Mutating a nanobody against Bacillus subtilis YkoF

The target is the putative HMP/thiamine-binding protein YkoF from Bacillus subtilis.

Target sequence: MEHICGTSRIAGFRFSLYPMTDDFISVIKSALKKTDTSKVWTKTDHISTVLRGSIDHVFDAAKAIYLHAANSEQHIVMNGTFSIGCPGDTQGDTYLSKGDKRVNEDAVRGLKAEAPCQFALYPMNEPDYMGLIMEAVDIAKAQGTFVQGVHYASELDGDAHDVFSTLEAVFRMAEQQTNHITMTVNLSANSPSRKNRKQG

Starting nanobody sequence, numbered sequentially like the target: QLQLVESGGGLVQPGGSLRLSCEASGFTFSKYSMAWYRQAPGKQRELVAFILRGGMAFYADSVKGRFTISRDNAKNTVYLQMNSLRPEDTAIYYCAKIDSVDVYGVDIYWGKGTPVTVSS

All structures and outcomes here are computed predictions, and none has been tested by experiment.

1. Note on Tyr104→Val/Ile108→Asp, in the binder's CDR3: predicted binding stays put. Tyr104 lies against target Gly149, whereas Val104 meets target Lys198. Position 108 only grazes target Lys141 with either side chain, so the new acid forms no salt bridge there. The loop loses backbone hydrogen bonds to target Gly149 and Lys141 but gains contacts with Asp138 and Gln148, which may compensate. The starting design remains the parent sequence.

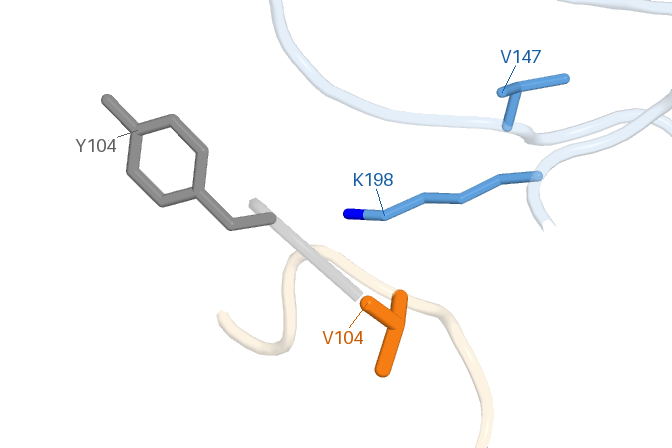
Tyr104→Val with the old binder overlaid on the new pose, showing the old side chain in gray, the new in orange, and target Val147 and Lys198 in blue. Only one of the repeated predictions is pictured each time, with dashes for its possible hydrogen bonds; some don't hold up in repeat predictions, and the text doesn't count them.

2. Against the parent sequence, Ile98→Leu in CDR3 is predicted to lose on binding. Isoleucine rests on Asp138, Lys141 and Ala142 of a target helix, while leucine reaches only Asp138. The binder shifts, and its framework Tyr37 loses a hydrogen bond to the backbone of target Ala142. The two side chains are equal in size, so the position of the branch probably matters. Ile98 stays.

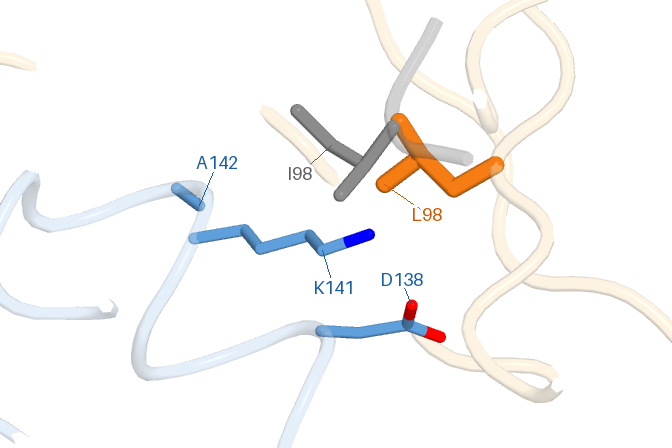
Ile98→Leu with target Asp138, Lys141 and Ala142.

3. Relative to the parent sequence, Ser100→Gly/Val103→Ile in CDR3 is predicted to make a better binder. Ser100 touches target Val137 and hydrogen-bonds to Asp138; glycine bonds to that aspartate through its backbone. Ile103 keeps valine's backbone pairing with target Gly149, a strand residue, and also packs against it. Glycine's flexibility or the extra packing could be responsible. This mutant becomes the parent sequence.

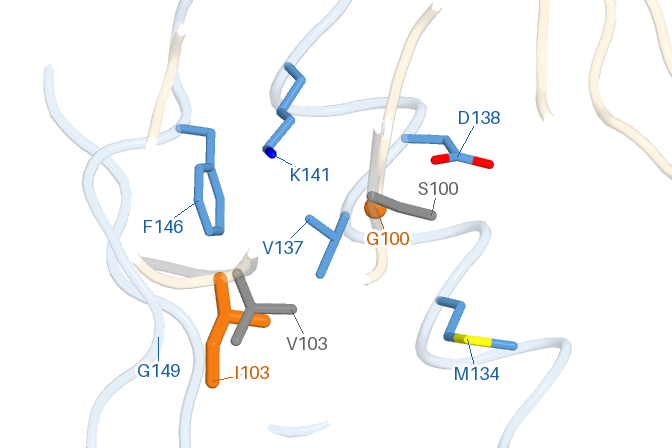
Ser100→Gly/Val103→Ile with target residues including Val137, Asp138 and Gly149.

4. The Gly105→Ser/Asp107→Glu mutant is predicted to bind more avidly than the parent sequence. The contacts of these CDR3 residues do not explain why: position 105 keeps its backbone hydrogen bond to target Lys141, and neither acid at 107 has a lasting partner on the target. Both mutations are carried forward.

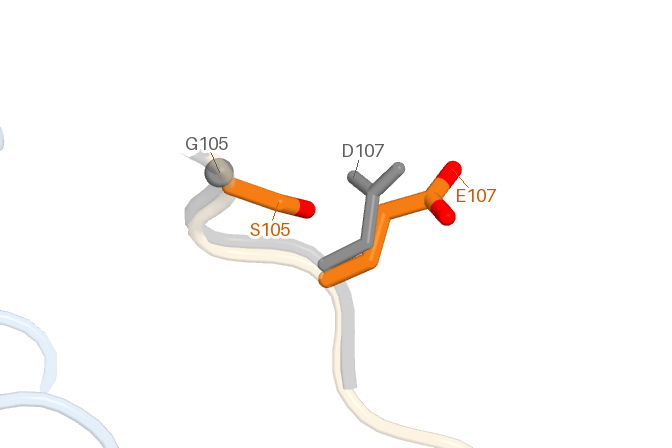
Gly105→Ser/Asp107→Glu, with no target residue near enough to draw.

5. Ile108→Leu is expected to render the binder slightly more potent at binding. Either side chain merely brushes target Lys141. Elsewhere, binder Arg53 gains a salt bridge to target Asp128 and contact with Gly131, while binder Ile98 leaves target Ala142. Any benefit therefore seems indirect. Leu108 joins the parent sequence.

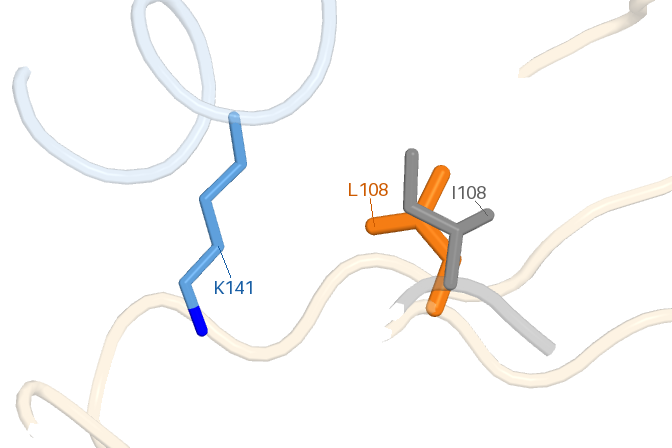
Ile108→Leu with target Lys141.

6. Note on Ala57→Pro, in CDR2: modelled binding is about the same. Neither residue steadily engages the target. Proline restricts the backbone, which may be why binder Leu47, Phe50 and Leu52 lose contact with target Ala142, Gln143 and Met173, respectively, though at no evident cost. The mutation is not kept.

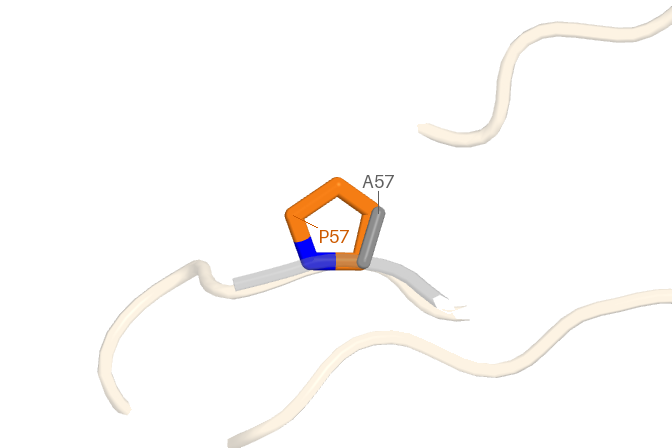
Ala57→Pro, with no target residue within drawing range.

7. Against the parent sequence, Leu52→Arg in CDR2 is expected to lose heavily on binding. Leucine sits against target Glu135, Ile139 and Met173, whereas the arginine mutant cannot be placed reliably on the target. Despite the nearby glutamate, a long, charged side chain probably suits this partly hydrophobic patch poorly. Leu52 stays.

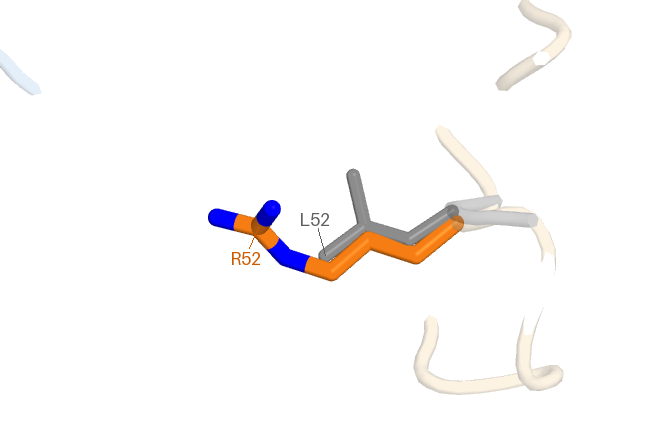
Leu52→Arg with the old binder overlaid on the new pose and no target residue near enough to draw.

8. Relative to the parent sequence, Gly100→Arg/Asp102→Ser in CDR3 makes a far poorer binder in the prediction. Arg100 forms a salt bridge with target Asp138 and leans on Met134, but position 102 gives up its backbone hydrogen bond to target Lys141 and only skims Met134. The binder moves, breaking the hydrogen bonds from its Ser33 and Tyr37 to target Asp138 and Ala142. A new salt bridge apparently cannot pay for a disturbed interface, and both mutations are dropped.

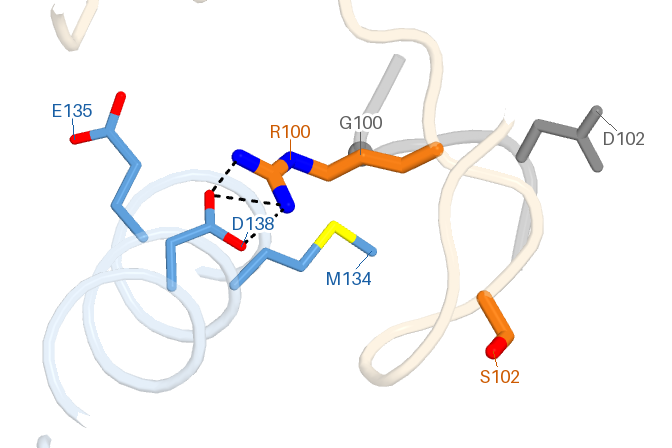
Gly100→Arg/Asp102→Ser with target Met134, Glu135 and Asp138, the old binder overlaid on the new pose.

9. The Phe50→Met mutant is expected to bind about as well as the parent sequence. At this CDR2 position, methionine preserves the packing against target Ile139 and Ala142 and exchanges Gln143 for Asp138. A flexible hydrophobic chain thus seems able to stand in for the aromatic ring. The parent sequence keeps Phe50.

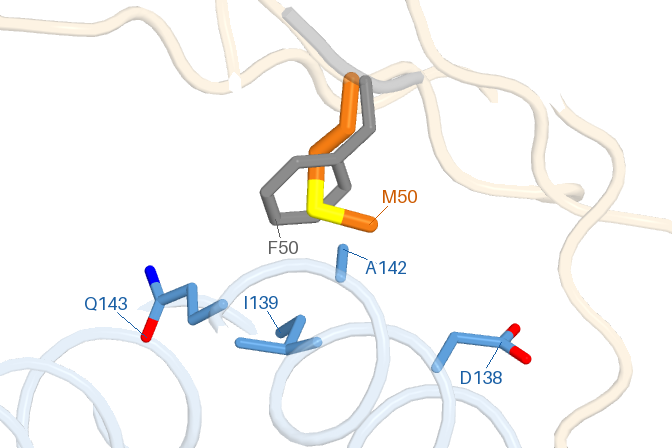
Phe50→Met with target Asp138, Ile139, Ala142 and Gln143.

10. Phe58→Leu in CDR2 is predicted to render the binder less potent at binding. The ring spans target Ile139 and Ala169, while leucine loses Ile139 and scarcely reaches Ala169. Hydrophobic character alone appears insufficient here, where the side chain probably also needs reach and breadth. Phe58 is retained.

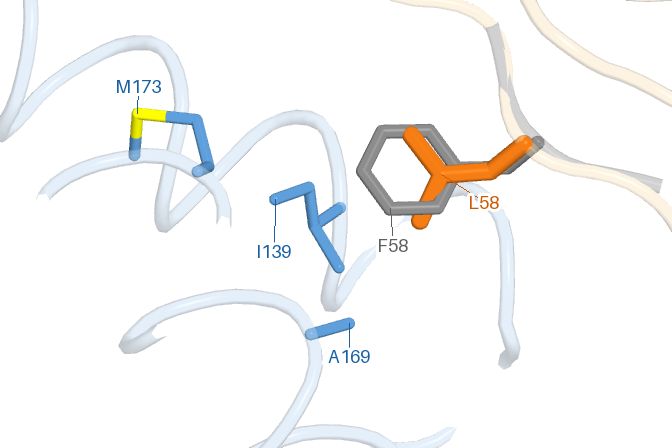
Phe58→Leu with target Ile139, Ala169 and Met173.

11. Note on Gly100→Ser/Val101→Lys, in CDR3: computed binding holds steady. Serine keeps the backbone hydrogen bond to target Asp138, adds bonds to Asp138 and the Met134 backbone, and nestles against Met134 and Val137. Lys101 lies on target Met134 as valine does, plausibly through its hydrocarbon stem. Added contacts need not mean stronger predicted binding, and neither mutation is kept.

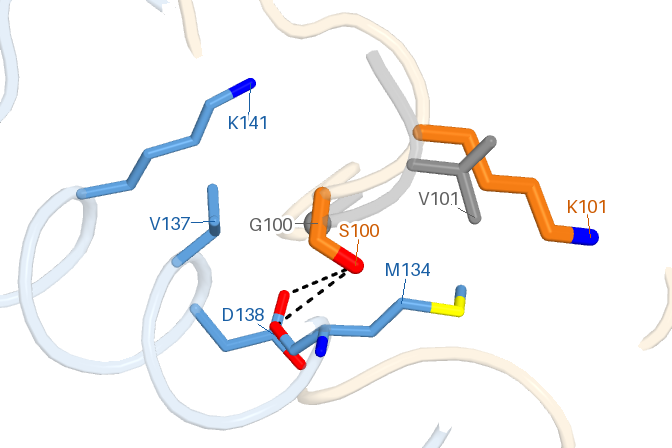
Gly100→Ser/Val101→Lys with target Met134, Val137, Asp138 and Lys141.

12. Against the current parent sequence, Ile98→Leu loses on predicted binding by a wide margin. Isoleucine now contacts target Asp138 and Lys141, and leucine contacts Asp138 and Ala142. As in mutant 2, the packing on target Lys141 disappears. Mutant 1 loses that contact without penalty, however, so isoleucine's β-branched shape may also help to set the loop. Ile98 stays.

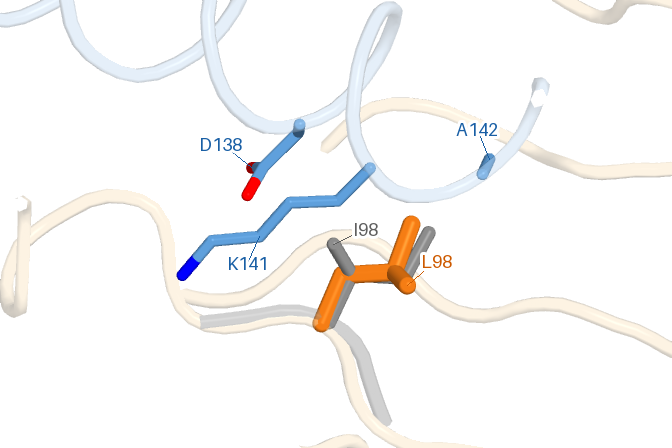
Ile98→Leu in the current parent sequence, with target Asp138, Lys141 and Ala142.

13. Relative to the parent sequence, Ser33→Lys/Phe50→Thr is expected to make a much poorer binder. Ser33 in CDR1 hydrogen-bonds to target Asp138, and binder Phe50 covers target Ile139, Ala142 and Gln143. The mutant has no dependable docking position. Lysine may crowd the aspartate, or threonine may be too small and polar for the hydrophobic patch, but the effects cannot be separated. Both are discarded.

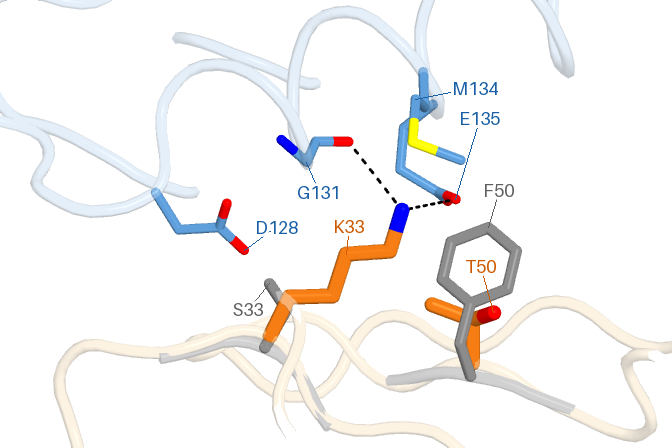
Ser33→Lys/Phe50→Thr with target Asp128, Gly131, Met134 and Glu135, the old binder overlaid on the new pose.

14. The Leu52→Met/Ile98→Arg mutant is predicted to bind far less avidly than the parent sequence. Both original residues press on the same target helix, and with the replacements no trustworthy arrangement of the complex emerges. Arginine is the more drastic change, bringing bulk and positive charge beside target Lys141, but neither mutation is tested alone. The parent sequence is unchanged.

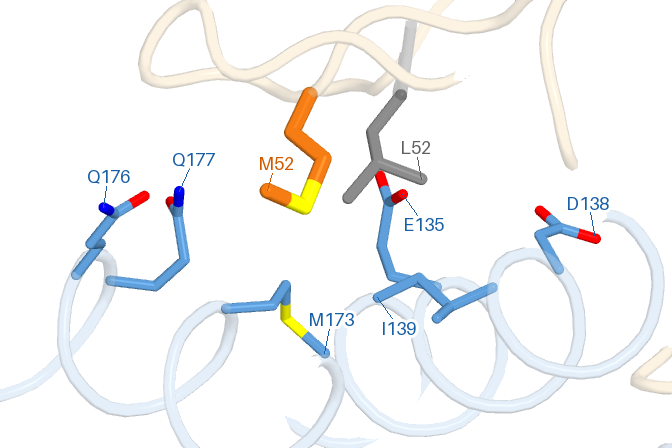
Leu52→Met with target residues including Glu135, Ile139 and Met173.

15. Gly100→Ser/Ile103→Val renders the binder less potent in predicted binding. This reverses mutant 3 and agrees with it. Ser100 still hydrogen-bonds to target Asp138, but Val103 moves from target Gly149 to Met134 and Val137. Binder Tyr104 takes over the strand pairing, and binder Asp99 loses its backbone bond to target Lys141. Since mutant 11 tolerates Ser100, position 103 is the likelier cause, although Lys101 complicates that comparison. Neither reversion is kept.

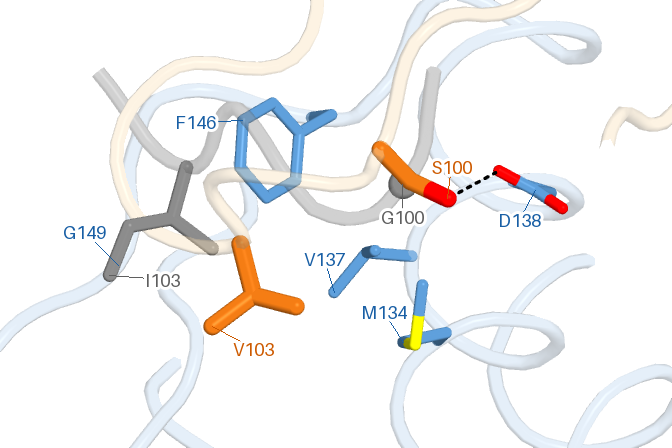
Gly100→Ser/Ile103→Val with target Met134, Val137, Asp138, Phe146 and Gly149.

16. Note on Gly100→Tyr: predicted binding falls sharply. Glycine brings the CDR3 backbone within hydrogen-bonding distance of target Asp138, whereas the tyrosine mutant finds no convincing placement. There is probably too little room for a ring against the helix, which fits the tolerance of serine and the loss in the mutant carrying Arg100. Gly100 stays.

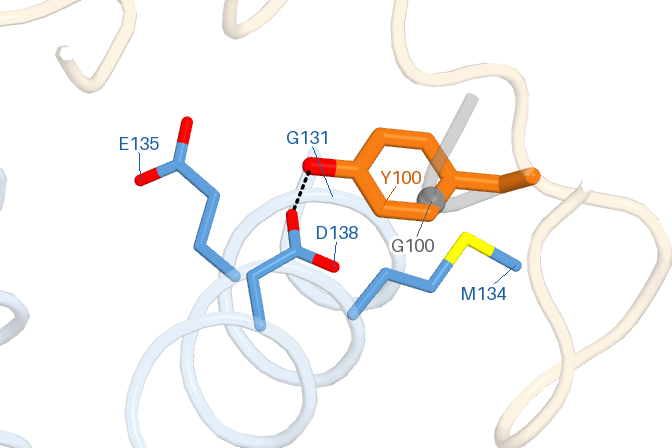
Gly100→Tyr with target Gly131, Met134, Glu135 and Asp138, the old binder overlaid on the new pose.

The best design overall is mutant 5, which carries Ser100→Gly/Val103→Ile/Gly105→Ser/Asp107→Glu/Ile108→Leu, all in CDR3. It is predicted to bind far better than the starting nanobody, and its interface is modelled with confidence.

Final sequence: QLQLVESGGGLVQPGGSLRLSCEASGFTFSKYSMAWYRQAPGKQRELVAFILRGGMAFYADSVKGRFTISRDNAKNTVYLQMNSLRPEDTAIYYCAKIDGVDIYSVELYWGKGTPVTVSS

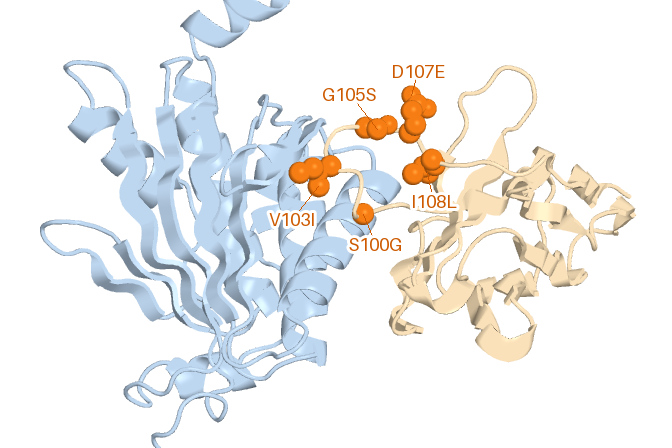
The whole final complex, with the target in pale blue, the binder in pale orange and the side chains that differ from the start as orange spheres.

The predictions favor a binder that covers the target surface around Ile139, Ala142, Ala169 and Met173 with hydrophobic CDR2 side chains: leucine at 52, a broad ring at 58, and phenylalanine or methionine at 50. Beside this patch, binder Ser33 and Tyr37 supply hydrogen bonds to target Asp138 and Ala142.

In CDR3 they favor isoleucine at 98 and a very small residue at 100, preferably Gly100 together with Ile103, with the loop's backbone bonded to target Asp138, Lys141 and Gly149. Ser105 and Glu107 help as a pair, and Leu108 adds a little. They disfavor leucine at 58 or 98, arginine at 52, bulk at 100, and the pairs Lys33/Thr50 and Met52/Arg98. On this target, close fit appears to count for more than placing a positive charge next to an acidic residue.